# Design review: an antibody Fv against KhpA

The target is the RNA-binding protein KhpA from Bacilli: MQKDVKELVLTIVKPLVTQPDEVSLELIEGEEFMEYHLKVAEGDIGRIIGRQGRIIQAIRTVVYFVPVEGKKVRLLVDQ

The starting Fv, numbered sequentially along each chain, is: VH: QVQLVQSGAEVKKPGASVKVSCKAFGYTFTSYNIHWVRQAPGQGLEWVGWIVPRDGDTNYAQKFQGRVTMTRDTSISTAYMELSRLRSDDTAVYYCARWDFNFDHLDIWGQGTMVTVSS VL: DIQMTQSPSSVSASVGDRVTIACRASESIIKFLNWYQQRPGKAPQLLIYAADDLQSGVPSRFSGSGSGTDFTLTINSLQPEDFATYYCQQNFGDSATFGGGTKLEIK

Here is the predicted structure of the unmutated complex.
Amino acid sequence: MQKDVKELVLTIVKPLVTQPDEVSLELIEGEEFMEYHLKVAEGDIGRIIGRQGRIIQAIRTVVYFVPVEGKKVRLLVDQ
Amino acid sequence: QVQLVQSGAEVKKPGASVKVSCKAFGYTFTSYNIHWVRQAPGQGLEWVGWIVPRDGDTNYAQKFQGRVTMTRDTSISTAYMELSRLRSDDTAVYYCARWDFNFDHLDIWGQGTMVTVSS
Amino acid sequence: DIQMTQSPSSVSASVGDRVTIACRASESIIKFLNWYQQRPGKAPQLLIYAADDLQSGVPSRFSGSGSGTDFTLTINSLQPEDFATYYCQQNFGDSATFGGGTKLEIK
């Protein structure tokens, strides 16, 4: 069974942060994009982004392979 | 308005140093990286490096390693680039620009600072 | 640092023409590539990010394509305001190097 994007993102992100109970993901469906808005504790934002975005870029590289009904996936970090 | 405002033009002699400032307005300075990009007259864009304002971490293009230092003062939302042992081919407009991690590009650019190195 | 090679260095074209600009990376950058437009005396402005995603407010006559090492910017039906210099930029890894630029001039 294929995992959905939400489950995959939460599984990756929660071990990377200091406050996993503050991690949430909101889906906003647009015309072209399925937008997944990631929220983490303020002190964890830097951990998820990484040096020059290396961490969030790696997460996106993995997540964008998951098919979502003909739309592009966007993973956005809410600040 | 979100903007980056840079210090004024500088004229330097070979061997001197220059320090260019870049003050951020209208956004949380520590939430975005600052890149420095230069452009010699009639030439293309050349990436110099970036700084992470939250902790001061930097990465410089190999060409500038050992001559450039990027710093910041978070209390006044200002980034700095200092280039030492100036040469005539360092004559360029120096831009600071903000990196947007959600869309992975330079979204806001400063107005540029002309640095002229002449003997 | 990843080197970006852009071609041609300049192109002369007329209003209404279709123009293609190429950009090649020295190693795979997946789709981590941006295209910028720069008018004389101005800072660059983003056109396309992630190789083929159009920035908000950019006319649909602009498009990007490619992945890995080979990328293309296409302008369909050139307009007078499109005469500028165009740069690709990689944003893979720790650096953010630019191509050498392509100056688009009116014929």

All structures and binding effects described here are predicted by computation, not measured.

## Trial 1

The pair VH p.Asp57Glu and VL p.Gly93His is predicted to make no real difference, so the starting design remains the incumbent. Either acid at VH 57, in CDR-H2, lies against target Arg51 and forms a salt bridge with it. VL His93, like the glycine before it, only grazes the target.

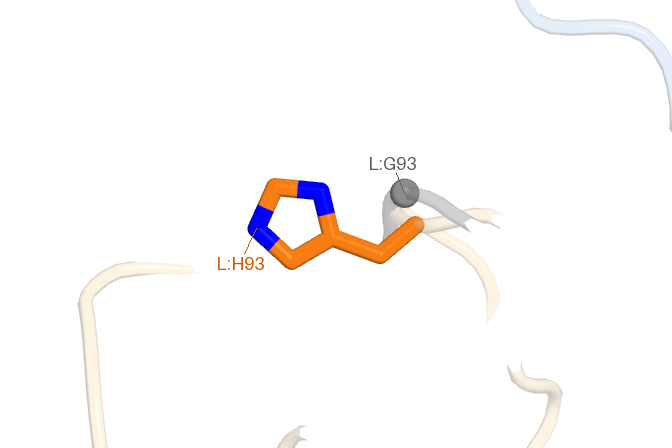
VL p.Gly93His, with the old side chain gray and the new one orange; target residues, blue in close-ups, are too distant to appear here. The close-ups each come from a single predicted structure, whose polar contacts are dashed; the discussion ignores those that don't recur across predictions.

## Trial 2

With VL p.Phe32Tyr and VL p.Asp94Glu, the design comes out ahead in the prediction and becomes the incumbent. VL Tyr32, in CDR-L1, keeps the ring against target Gln57, while its hydroxyl allows hydrogen bonds to the Gln57 backbone and Thr61. VL Glu94, in CDR-L3, preserves the salt bridges to target Arg51 and Arg54. Either replacement could account for the gain.

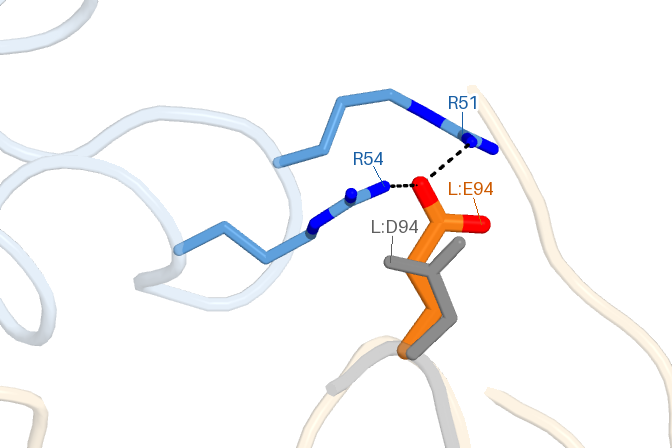
VL p.Asp94Glu beside target Arg51 and Arg54.

## Trial 3

Together, VH p.Val52Trp and VH p.Asp104Asn are predicted to be very helpful, and both are carried forward. VH Val52 has no lasting contact, whereas tryptophan reaches target Gly46, Ile49 and Gly50. Glycines leave the backbone exposed, which suits a broad, flat ring. Nearby, VH Arg54 gains a salt bridge to target Glu42 and rests against Ile45.

In CDR-H3, VH 104 trades its salt bridge with target Arg60 for a hydrogen bond to Gln57, which loses its bond to the VL Asn91 backbone.

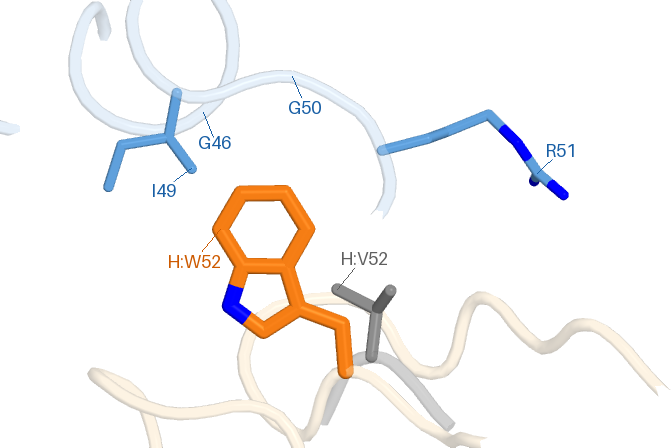
VH p.Val52Trp with target Gly46, Ile49, Gly50 and Arg51.

## Trial 4

VL p.Tyr32Thr with VL p.Glu94Asp comes out far behind the incumbent in the prediction. The small threonine loses the tyrosine's contacts with target Gln57 and Thr61, and VL Asp94 no longer engages target Arg51 or Arg54. VH His35 and VH Arg54 lose contacts too. Aspartate reaches both arginines in the starting design, so its shorter length is an incomplete explanation; removing the ring may unsettle the whole pose.

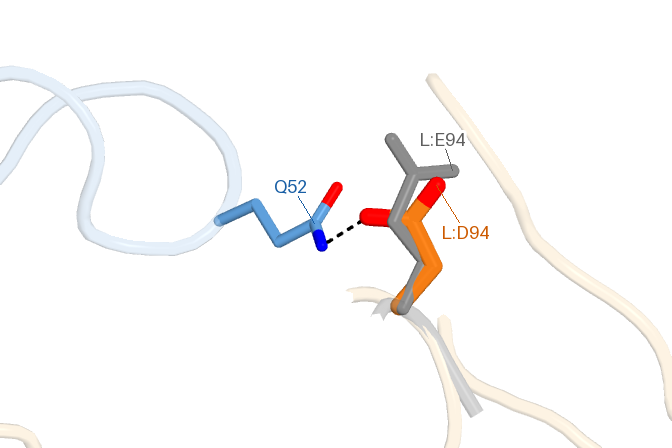
VL p.Glu94Asp near target Gln52, with the old binder overlaid on the new pose.

## Trial 5

Reverting with VH p.Asn104Asp and VL p.Tyr32Phe is predicted to be harmless but no help, and the incumbent stays. VH Asp104 returns from target Gln57 to its salt bridge with Arg60. VL Phe32 still covers target Gln57 but cannot hydrogen-bond to Thr61. Unless these effects cancel, the earlier gains probably owe more to VH Trp52 and VL Glu94.

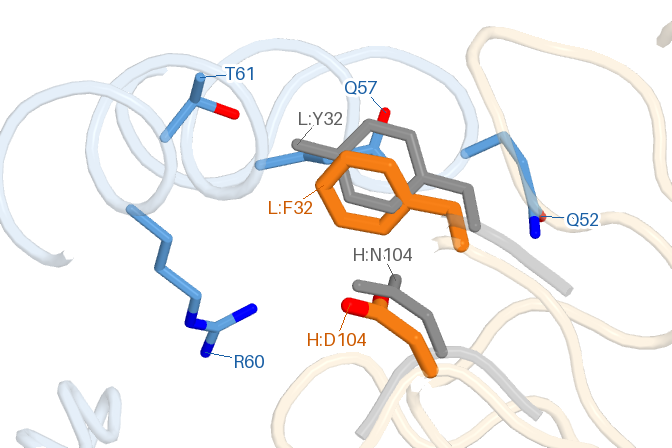
VL p.Tyr32Phe and VH p.Asn104Asp among target Gln52, Gln57, Arg60 and Thr61.

## Trial 6

The replacements VH p.Trp50His and VH p.Thr58Trp are predicted to be harmful and are dropped. The smaller ring at VH 50 stays against target Gln52 but gives up Arg51, and VH 58 loses its backbone hydrogen bond to that arginine. VH Asn33 and VH His35 also stop bonding to target Gln52, suggesting that the pocket around this glutamine is disturbed.

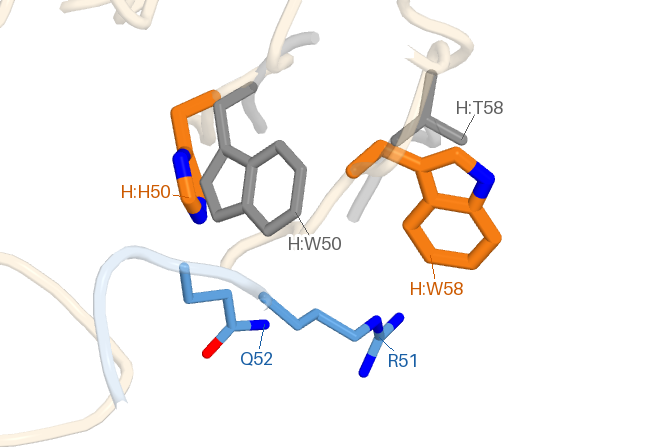
VH p.Trp50His and VH p.Thr58Trp beside target Arg51 and Gln52.

## Trial 7

Combining VH p.Asn102Leu and VH p.Asn104Gly puts the design far behind in the prediction. VH Asn102 hydrogen-bonds to target Arg60 and the Val77 backbone; leucine lies against target Ile56, Leu76 and Val77 but makes neither bond. VH Gly104 forfeits the hydrogen bond to target Gln57. The added hydrophobic contact apparently cannot make up for the lost amides, and glycine may also loosen the loop.

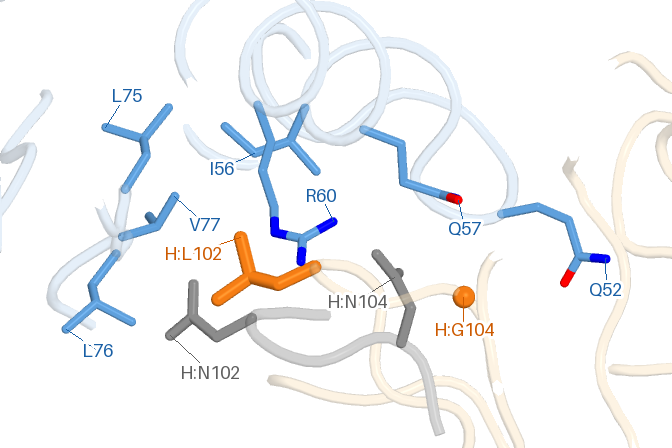
VH p.Asn102Leu and VH p.Asn104Gly with target residues including Ile56, Gln57, Arg60, Leu76 and Val77.

## Trial 8

VH p.Trp52Leu plus VL p.Tyr32Phe is predicted to be very harmful, leaving the incumbent in place. Leucine fails to hold the target's Gly46, Ile49 and Gly50, and VH Arg54 lets go of target Glu42, Ile45 and Gln79. VL Phe32 again lacks the bond to target Thr61. Since that loss is tolerated in trial 5, the missing tryptophan is the likelier cause.

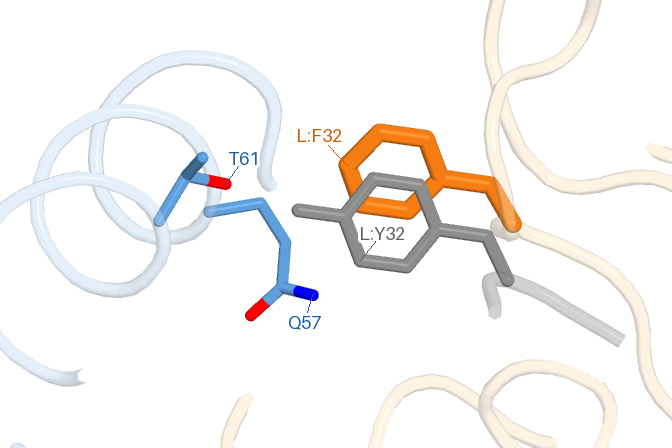
VL p.Tyr32Phe next to target Gln57 and Thr61.

## Trial 9

A design carrying VH p.Trp99Leu and VL p.Gly93Thr comes out behind in the prediction. VH Trp99 presses against target Gln52, which leucine only brushes, and VH Trp52 slips off target Gly50. VL 93 remains marginal to the interface. Losing the aromatic face at VH 99 is a plausible cause, though threonine could also constrain CDR-L3.

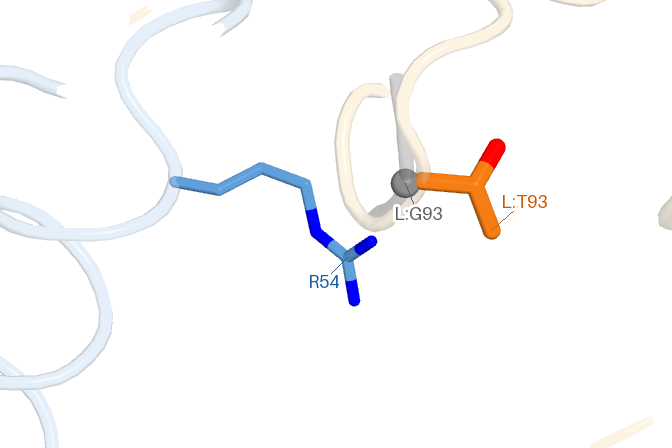
VL p.Gly93Thr near target Arg54.

## Trial 10

Pairing VH p.Ser31Asp with VH p.Trp99Leu is predicted to be harmful, so neither is kept. VH 31, in CDR-H1, abandons its hydrogen bonds to target Gln79 for contacts with Ile45 and the Gly46 backbone. Meanwhile VH Arg54 loses target Glu42, Ile45 and Gln79. VH Leu99 does sit against target Gln52 here, so loss of that contact cannot explain both leucine results.

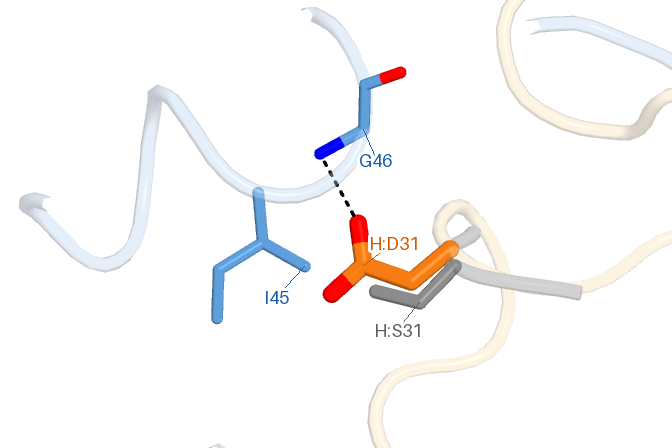
VH p.Ser31Asp with target Ile45 and Gly46, the old binder superimposed on the new pose.

## Trial 11

The set VH p.Trp52Leu, VH p.Thr58Val, VH p.Asn104Gly and VL p.Tyr49Phe comes out far behind in the prediction. VH Leu52 again leaves the patch around target Ile49, and VH Gly104 loses target Gln57. VH Val58 retains the bond to target Arg51, which needs only the binder's backbone. Framework residue VL 49 exchanges a hydrogen bond to target Arg74 for packing. Trials 7 and 8 point to VH 52 and VH 104 as likely causes, without isolating either.

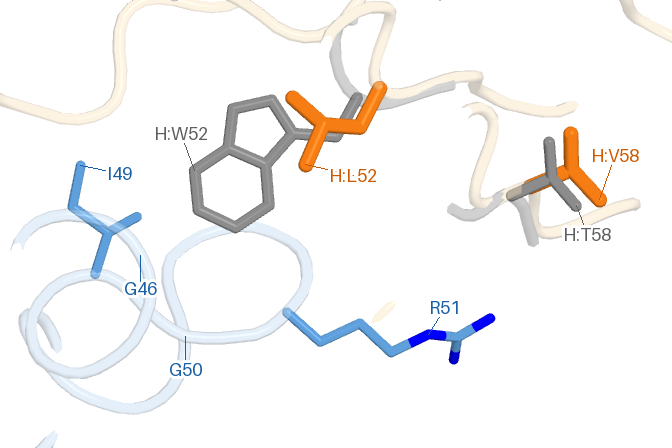
VH p.Trp52Leu and VH p.Thr58Val with target Gly46, Ile49, Gly50 and Arg51.

## Trial 12

VH p.Trp99Phe and VH p.Phe101Gln are jointly predicted to be very harmful. VH Phe99 maintains contact with target Gln52. VH Gln101 keeps its backbone bond to target Arg60 and still meets Ile49, but leaves Gln52 and Gly53 for Ile56. VH Arg54 also loses target Glu42 and Ile45. A flexible, polar side chain is probably a poor substitute for a ring on this largely nonpolar surface.

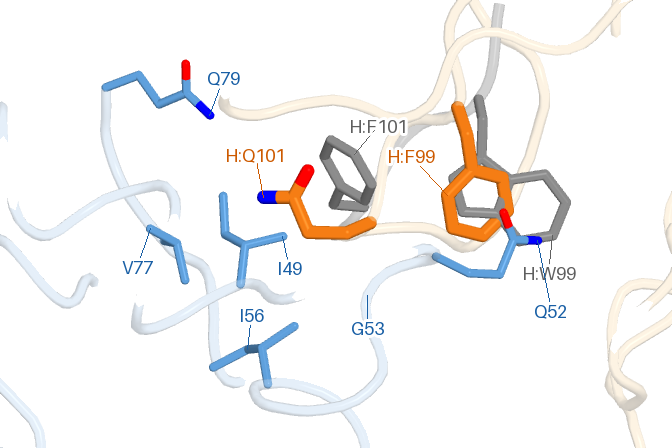
VH p.Phe101Gln and VH p.Trp99Phe with target residues including Ile49, Gln52, Gly53 and Ile56.

## Trial 13

Taken together, VH p.Asn59Leu, VH p.Trp99Phe, VL p.Asp53Thr and VL p.Ser95Thr are predicted to be helpful, and all enter the incumbent. The contacts do not explain why. VH 59 still only skims target Arg51, VH 99 still rests on target Gln52, and VL 95 has no stable contact either way. VL 53 gives up a salt bridge to target Lys72, and VH Trp52 loses target Gly50. The tolerance of VH Phe99 does suggest that VH Gln101 is the main liability in trial 12.

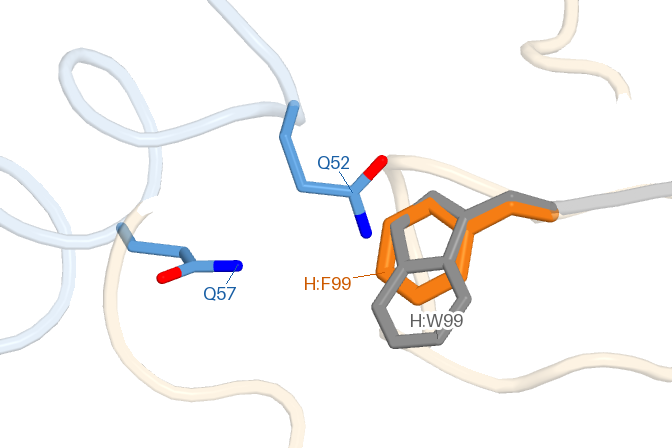
VH p.Trp99Phe beside target Gln52 and Gln57.

## Trial 14

With VL p.Asn91Gly and VL p.Phe92Lys, the design falls far behind the new incumbent in the prediction. The original residues only graze target Gln57, and their replacements make no stable contact. The larger losses are elsewhere: the hydrogen bonds from VL Tyr32 to target Thr61 and from VL Tyr49 to target Arg74, and the packing of VL Glu94 against target Arg51. This part of CDR-L3 may therefore help position its neighbours.

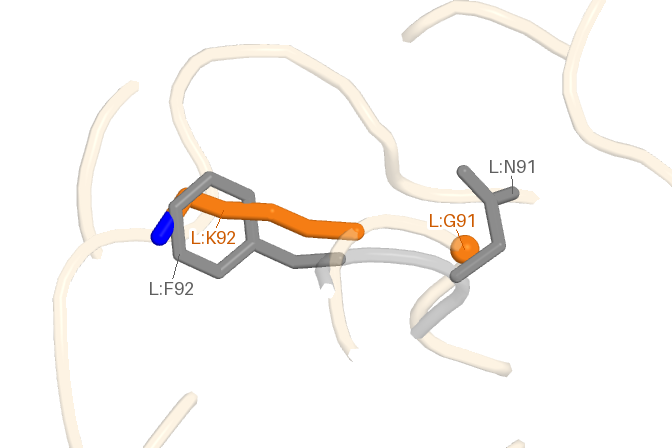
VL p.Phe92Lys and VL p.Asn91Gly, with the old binder overlaid on the new pose and no target residue near enough to draw.

## Trial 15

VH p.Leu59Ile alongside VH p.Asn102Leu is predicted to be harmful, and the incumbent stands. VH Ile59 makes firmer contact with target Arg51. VH Leu102 lies against target Arg74 and Leu76 but again sacrifices the bonds to Arg60 and the Val77 backbone. VH Phe103 loses target Leu76, and VL Tyr49 its bond to target Arg74. Read with trial 7, this suggests that VH 102 needs a side chain able to both donate and accept hydrogen bonds.

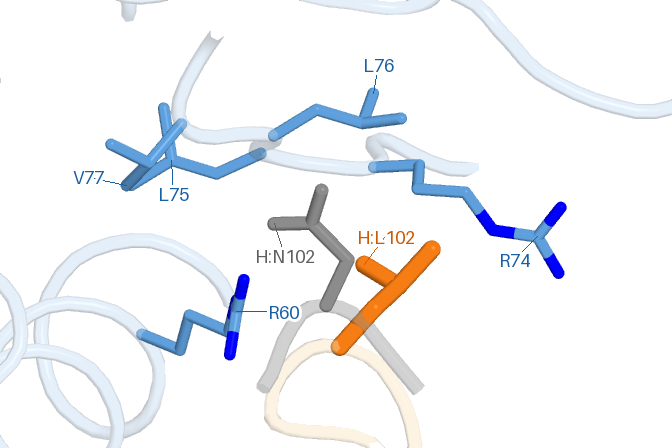
VH p.Asn102Leu with target Arg60, Arg74, Leu75, Leu76 and Val77.

## The resulting design

The best design overall is that of trial 13, which comes out far ahead of the start in the prediction and has a confidently modelled interface. It carries p.Val52Trp, p.Asn59Leu, p.Trp99Phe and p.Asp104Asn in VH, and p.Phe32Tyr, p.Asp53Thr, p.Asp94Glu and p.Ser95Thr in VL.

Its sequence is: VH: QVQLVQSGAEVKKPGASVKVSCKAFGYTFTSYNIHWVRQAPGQGLEWVGWIWPRDGDTLYAQKFQGRVTMTRDTSISTAYMELSRLRSDDTAVYYCARFDFNFNHLDIWGQGTMVTVSS VL: DIQMTQSPSSVSASVGDRVTIACRASESIIKYLNWYQQRPGKAPQLLIYAADTLQSGVPSRFSGSGSGTDFTLTINSLQPEDFATYYCQQNFGETATFGGGTKLEIK

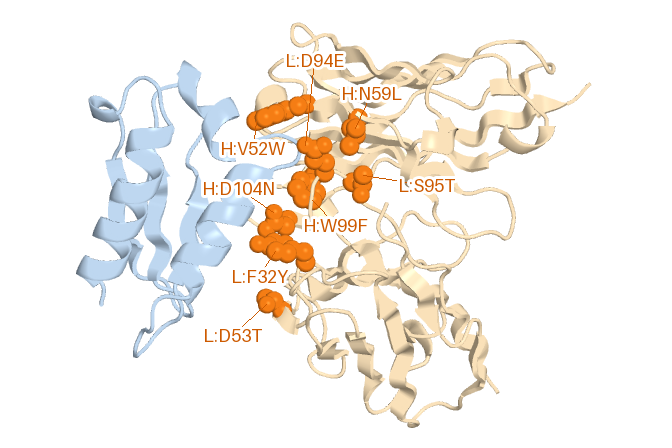
The final complex, with KhpA pale blue, the Fv pale orange and side chains that differ from the start as orange spheres.

## What KhpA wants from a binder

Every trial combines replacements, so preferences at single positions are inferences. The predictions most clearly favor aromatic rings over the target stretch from Gly46 to Gly53: tryptophan at VH 52 on Gly46 and Ile49, and phenylalanine at VH 101 on Ile49, Gln52 and Gly53. They also favor surrounding target Gln52 with VH Trp50, tryptophan or phenylalanine at VH 99, and hydrogen bonds from VH Asn33 and VH His35.

Around that core, they favor asparagine at VH 102 for target Arg60 and the Val77 backbone, asparagine or aspartate at VH 104, and tyrosine or phenylalanine at VL 32 against target Gln57. Target Arg51 suits acidic partners, with either acid at VH 57 and probably glutamate at VL 94, while target Glu42 pairs with VH Arg54.

The predictions disfavor designs that exchange these rings for smaller or more polar side chains, put leucine at VH 102 or glycine at VH 104, or replace VL Asn91 and VL Phe92 together, however little that pair touches the target.